# Binder variants against EpsH

The target is the beta(1,3)galactosyltransferase EpsH from Bacillota.

Target sequence: MIFITLGSQKFQFDRLLEKIDKLVEESLICEDVFAQYGYSEYRPKYYEGKNFLDRDEFANWMKKSDIVITHGGTGAIIGAVKAGKKVVAVPRLAKYGEHVDDHQLQILNQFDGMGIIAACYELENLGECLRQVENVELCKYVSNTNTIIKSIEEYLDTINNK

Starting binder: GLSDEEFSDLAFRVAKEGKEKDQKKLLKASGFSKKDIKRLIKAMRKNKKLKIAFRLAALLFLDVAFFEDVEEAKKTMKKYMKKNLKKAIELENQ

Here is the predicted structure of the unmutated complex.
């Protein structure tokens, strides 16, 4: 099944919910779909959802899912990747009233470049993005904690006192 | 204050671009005083290694958030931001 997570920010993502509804209607998405709508106003005709989920509800839908469709929020992406899901992320854009600026493009560029998610920058490509993510083995995130710490300490220890 | 999502997005921007405006916001959100923020920003303008170490602390937040949680990530990042501040103060005194 597919779980759609839009977060709890005070911005709509009606464009995404509506696109997914059309894909289900056209049988281009055949999996069961459940959506966390957040502050979005669009209500789908061909799949179910809820505005907000408590912690247990969210965890249960996440556990049931094989694919997560989400927005370009750092926390939303990290959460779905940590749950071991195949993630398709669509950026919120200011021109559609989905956020105050276009900062999610940078977030998606980074995580897609690491190979841990599939970024979908244009909604017309969402169906193709979903088919590709099913057939591709995404990279796993590798911890770099000790390496990053050593680098910080080395930089600080080697600063010249001028 | 910032929500966890807003904080995480801000840490991402500091790690990747390191613009001074975002550095100040992240320090404020992490509980640093105006005085200490001013000291650290001034020192980072003068020292590239200090600036790099600070951006690496923000990168550390992202890594820890992947393997622990946001609260542990905030704590770990702040620990290394404090080390950056300590170095800035040492440089002032020389």
């Amino acid at each position: 099944m597919i779980f759609i997570t839009l977060g709890s920010q005070k911005f709509q993502f009606d464009r995404l919910l509506e696109k997914i509804d059309k894909l289900v209607e056209e049988s281009l998405i055949c999996e069961d779909v459940f959506a966390q709508y957040g502050y979005s106003e669009y209500r789908p005709k061909y799949y179910e959802g809820k505005n907000f989920l408590d912690r247990d509800e969210f965890a249960n839908w996440m556990k049931k899912s094989d694919i997560v469709i989400t927005h370009g929020g750092t926390g939303a992406i990290i959460g779905a990747v940590k749950a071991g899901k195949k993630v398709v992320a669509v950026p919120r854009l200011a021109k559609y009233g989905e956020h105050v600026d276009d900062h999610q493009l940078q977030i998606l560029n980074q995580f897609d470049g690491m190979g841990i998610i599939a970024a979908c920058y244009e909604l017309e490509n969402l169906g193709e993005c979903l088919r590709q993510v099913e057939n591709v083995e995404l990279c796993k995130y590798v911890s770099n904690t000790n390496t990053i710490i050593k680098s910080i300490e080395e930089y600080l220890d080697t600063i010249n006192n001028k | 204050g910032l929500s966890d999502e807003e904080f995480s997005d801000l840490a991402f921007r500091v790690a990747k671009e390191g613009k001074e405006k975002d550095q100040k916001k992240l320090l404020k959100a992490s509980g640093f005083s105006k005085k200490d923020i001013k000291r650290l920003i001034k020192a980072m303008r003068k020292n590239k290694k200090l600036k790099i170490a600070f951006r690496l602390a923000a990168l550390l937040f992202l890594d820890v958030a992947f393997f622990e949680d946001v609260e542990e990530a905030k704590k770990t990042m702040k620990k290394y931001m404090k080390k950056n501040l300590k170095k800035a103060i040492e440089l002032e005194n020389q």

All structures and binding effects here are computed, not measured.

## Variant 1

With the starting binder as the reference, what does T to I at position 76, in helix 5, do?

Prediction: Computed binding goes down, so the reference stays. Neither residue steadily touches the target, but binder D9 loses its hydrogen bond to target H103, and binder F66 loses target F111, suggesting an indirect effect.

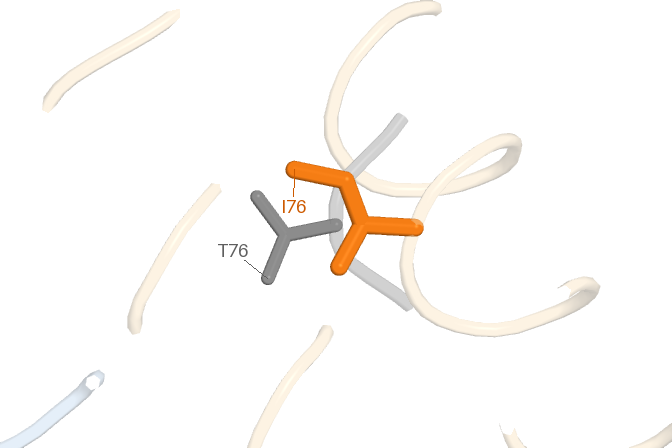
T to I at position 76, old side chain gray and new orange, with no target residue (blue elsewhere) near enough to show. Throughout, dashed lines are the polar contacts of just the one model drawn; the text follows the consensus of the predictions, so the two can differ.

## Variant 2

How does D to T at position 63, in binder helix 4, fare?

Prediction: It is predicted to impair binding greatly. D63 hydrogen-bonds to target Y141, S143 and T145 and the backbone of N144 and T145. Neutral threonine probably cannot sustain this network, though the variant cannot be placed reliably.

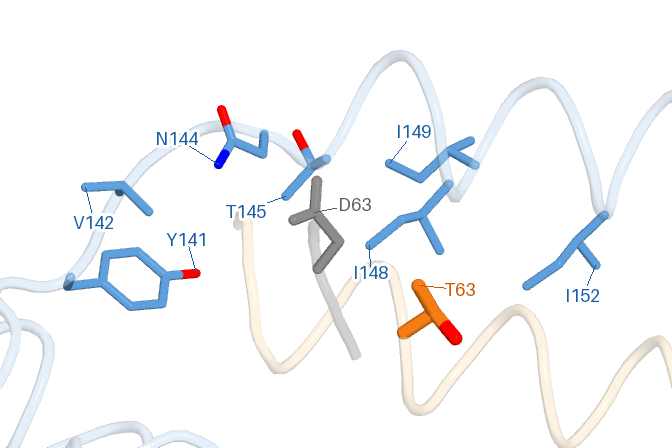
D to T at position 63, with target Y141, N144 and T145.

## Variant 3

What follows from D to R at position 9, in binder helix 1?

Prediction: Computed binding drops sharply. D9 hydrogen-bonds to target T74, including its backbone, and H103. Long, positive arginine seems a poor substitute for a short acceptor, but the resulting pose is uncertain.

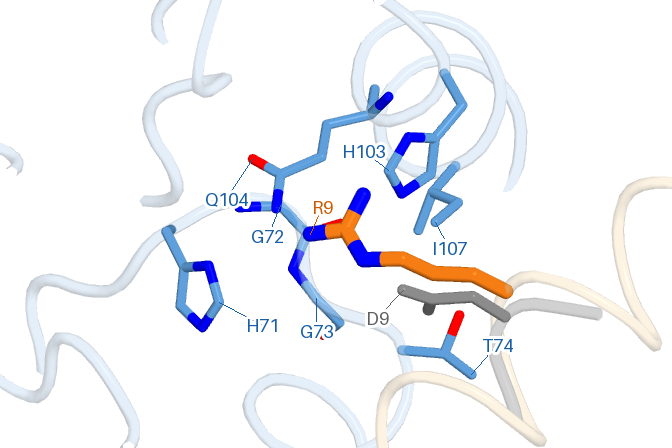
D to R at position 9, overlaid on the reference pose, with target T74 and H103.

## Variant 4

What does F to L at position 66, in binder helix 4, do?

Prediction: It is predicted to destabilize the complex. F66 lies against target I78, V81, F111, I116 and Y141, whereas leucine reaches only I78 and Y141, apparently underfilling this hydrophobic pocket.

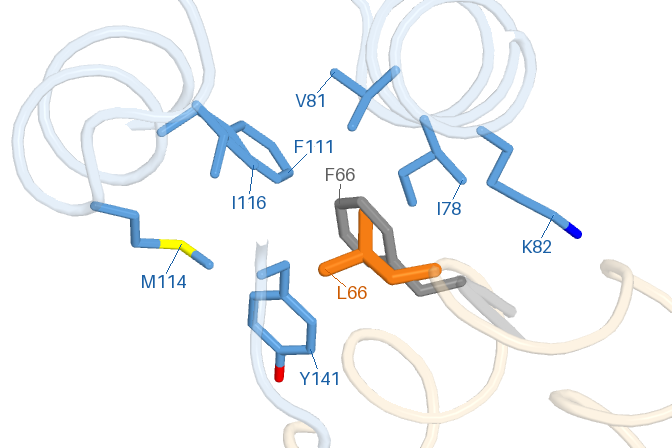
F to L at position 66, with target I78, V81, F111 and Y141.

## Variant 5

How does the binder respond to D to L at position 9?

Prediction: Computed binding falls steeply. Leucine is near aspartate in size, but its side chain cannot hydrogen-bond to target T74 or H103. That is the likely cost, although no dependable pose emerges.

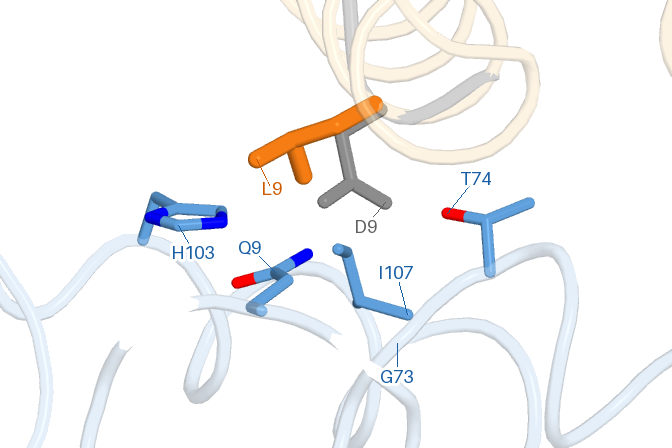
D to L at position 9, overlaid on the reference pose, with target T74 and H103.

## Variant 6

What comes of L to V at position 10, in binder helix 1?

Prediction: The change is predicted to improve binding greatly, and this variant becomes the reference. Neither residue has a lasting target contact. Binder F12 gains contact with target T74, while binder E5 trades backbone hydrogen bonds with target T74 and G75 for one with target S8. The smaller side chain may let the helix settle differently, but the contacts do not explain so large a gain.

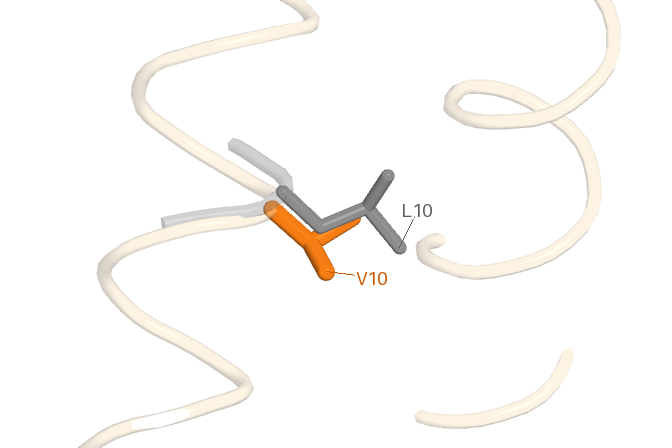
L to V at position 10, with no target residue near enough to show.

## Variant 7

With V10 in the binder, what does D to H at position 9 do?

Prediction: It is predicted to destabilize the complex severely. D9 still hydrogen-bonds to target T74 in the reference, while the variant has no reliable placement. As with arginine and leucine, losing the compact carboxylate probably matters.

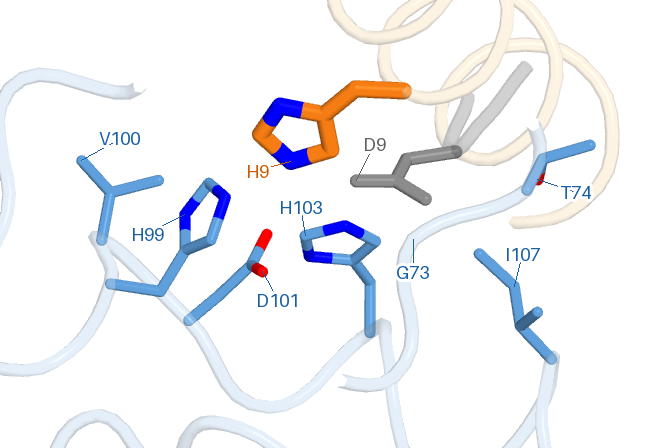
D to H at position 9, with target T74, H99 and H103.

## Variant 8

How does K to Y at position 16, in binder helix 1, fare?

Prediction: Computed binding goes up, and Y16 joins V10 in the reference. Lysine hydrogen-bonds to target Q110, whereas tyrosine rests against it. The broad ring may outweigh the loss of that bond and of another between binder E17 and target Q106.

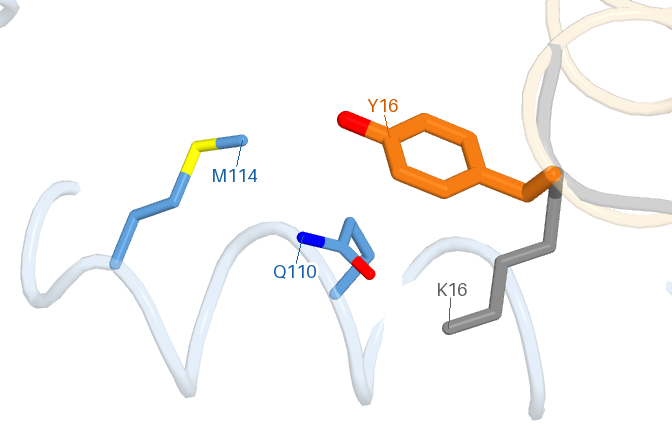
K to Y at position 16, with target Q110 and M114.

## Variant 9

What follows from E to D at position 5, in binder helix 1?

Prediction: Computed binding is about level, so E5 stays. Glutamate only brushes target Q9, and aspartate grazes target G7, S8, G75 and A76. Neither acid appears to anchor the binder.

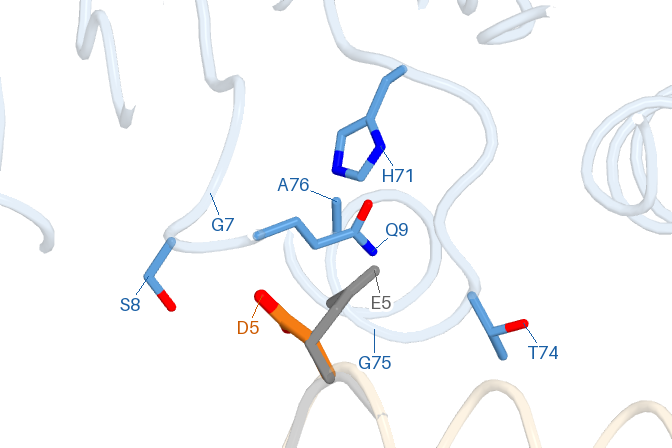
E to D at position 5, with target S8, Q9 and G75.

## Variant 10

What does N to M at position 47, in a binder loop, do?

Prediction: It is predicted to impair binding severely. Asparagine sits against target I159, which methionine hardly contacts, while binder E5 gains a hydrogen bond to target H71. Asparagine may support the loop's shape, since these contacts alone explain little.

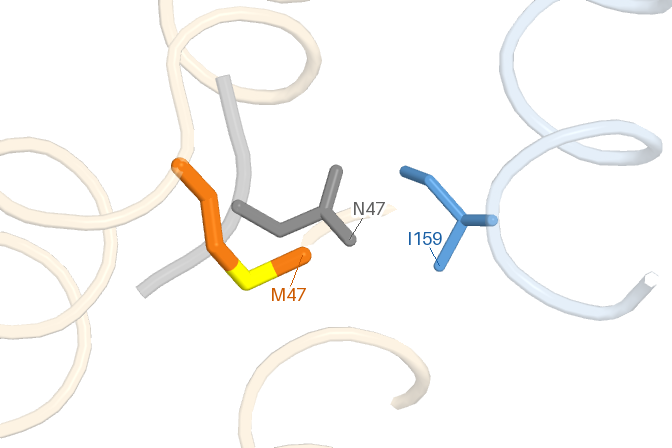
N to M at position 47, with target I159.

## Variant 11

What comes of Y to F at position 80, in binder helix 5?

Prediction: Computed binding goes far down. Both rings meet target I149 and I152, so the hydroxyl seems to matter in a way the contacts do not reveal.

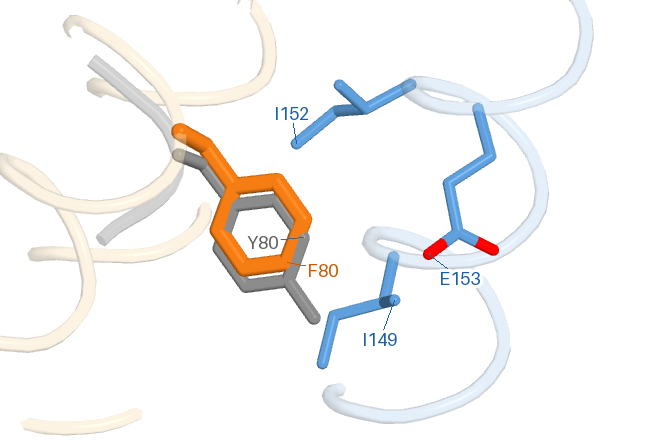
Y to F at position 80, with target I149, I152 and E153.

## Variant 12

How does L to Y at position 91, in binder helix 5, fare?

Prediction: Predicted binding hardly moves, and L91 stays. Leucine rests on target I159, while tyrosine only skims I159 and N160. Gains elsewhere, including a hydrogen bond from binder N47 to the target I159 backbone, may compensate.

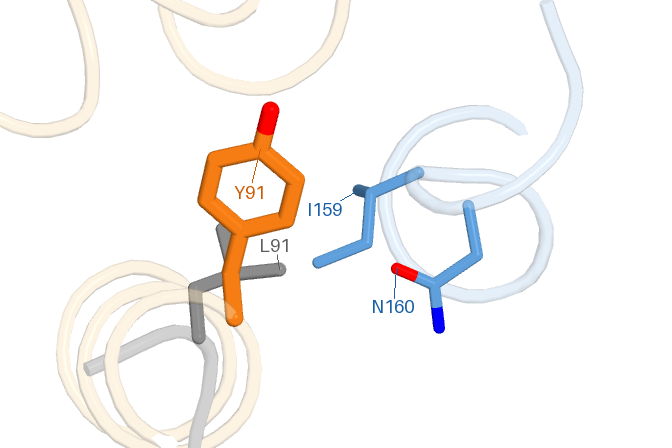
L to Y at position 91, with target I159 and N160.

## Variant 13

What about L to I at position 91 of the binder?

Prediction: Computed binding is essentially unchanged, and the reference stands. Isoleucine, similarly hydrophobic, keeps the contact with target I159. Binder Q94 gains one with target N161, without evident benefit.

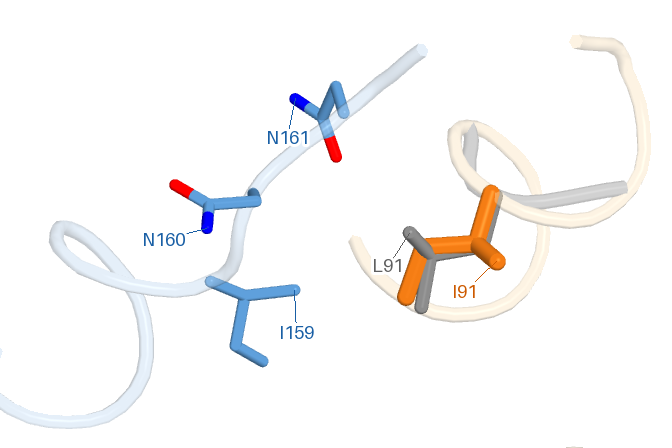
L to I at position 91, with target I159, N160 and N161.

## Variant 14

How does the binder respond to F to W at position 66?

Prediction: The change is predicted to destabilize the complex greatly. Tryptophan meets the same pocket residues, but binder F12 loses target T74 and binder A65 loses target I78. The larger ring may push the binder out of position.

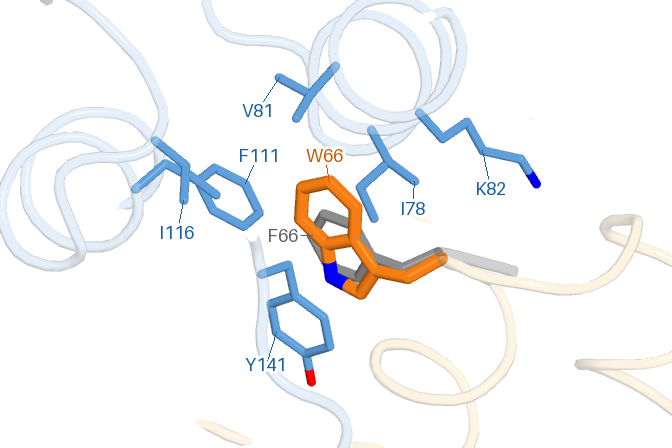
F to W at position 66, with target I78, F111 and Y141.

## Variant 15

What does A to M at position 57, in binder helix 4, do?

Prediction: Computed binding holds roughly steady, so A57 stays. Methionine lies against target I152, which alanine scarcely reaches, and binder E5 regains backbone hydrogen bonds to target T74 and G75. Losses may offset this: binder F12 leaves target T74, and binder K83 loses its salt bridge with target E153.

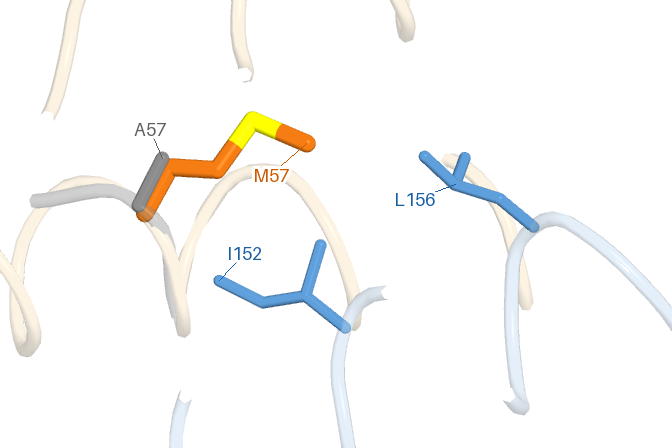
A to M at position 57, with target I152 and L156.

## Variant 16

What follows from D to H at position 63 of the binder?

Prediction: Computed binding drops steeply. Histidine touches target S143, N144 and I148 but makes none of aspartate's hydrogen bonds to Y141, N144 and T145. Together with threonine, this suggests that the site, where a target loop enters a helix, favors a small, charged acceptor.

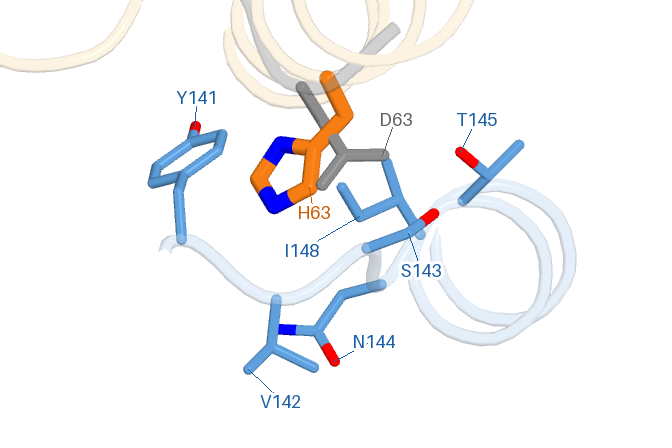
D to H at position 63, with target Y141, N144 and T145.

## Variant 17

How does F to M at position 12, in binder helix 1, fare?

Prediction: It is predicted to impair binding heavily. Methionine retains target T74, I107, Q110 and F111 but loses Q106. A flexible chain probably covers this surface less well than a flat ring, and contacts gained by binder E5 and D9 do not make up the difference.

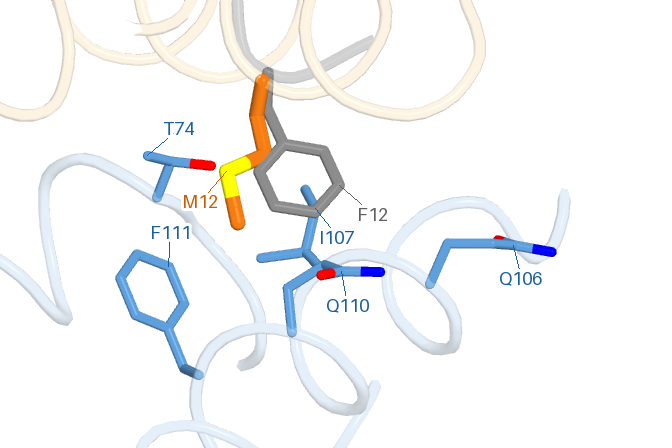
F to M at position 12, with target Q106, I107 and F111.

## Variant 18

What comes of F to Q at position 66 of the binder?

Prediction: Computed binding goes down sharply. Like leucine, glutamine keeps only target I78 and Y141, and its polar amide probably suits the hydrophobic pocket poorly.

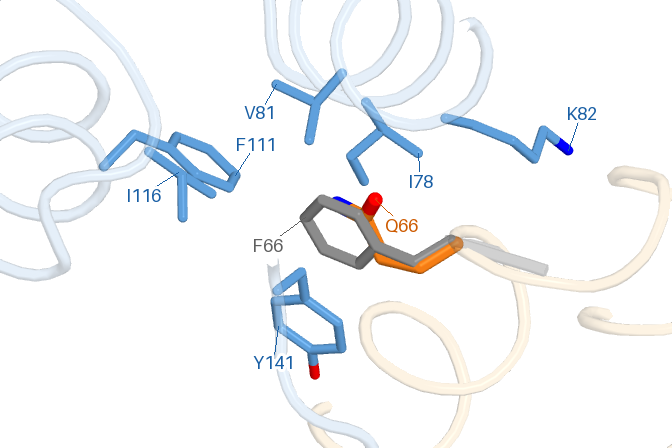
F to Q at position 66, with target I78, V81, F111 and Y141.

## What the predictions favor

The best design carries L to V at position 10 and K to Y at position 16. It is predicted to bind far better than the start, with a confidently modelled interface.

Final binder: GLSDEEFSDVAFRVAYEGKEKDQKKLLKASGFSKKDIKRLIKAMRKNKKLKIAFRLAALLFLDVAFFEDVEEAKKTMKKYMKKNLKKAIELENQ

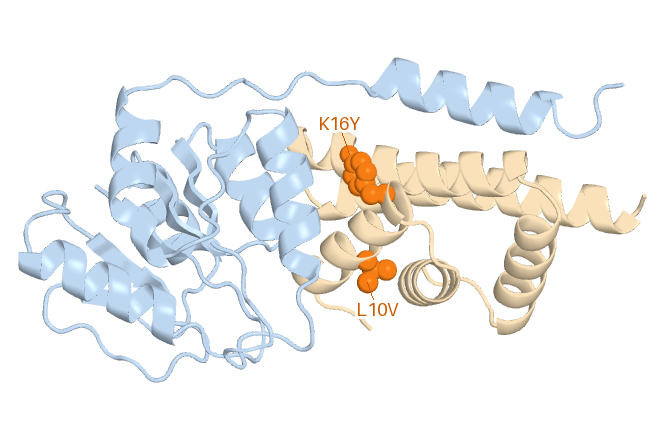
The final complex, target pale blue and binder pale orange, with binder V10 and Y16 as orange spheres.

The predictions favor aspartate at binder positions 9 and 63, hydrogen-bonding to target T74 and the target's Y141 to T145 stretch, respectively. They favor phenylalanine at 12, against target Q106, I107 and F111, and at 66, in the pocket around target I78 and Y141. Tyrosine is preferred at binder positions 16 and 80, asparagine at 47, and valine at 10, although it has no steady target contact.

Binder positions 5, 57 and 91 tolerate the changes tried, without predicted gain. The predictions argue against replacing either aspartate, putting methionine at 12 or 47 or isoleucine at 76, removing the hydroxyl at 80, or making residue 66 smaller, larger or polar.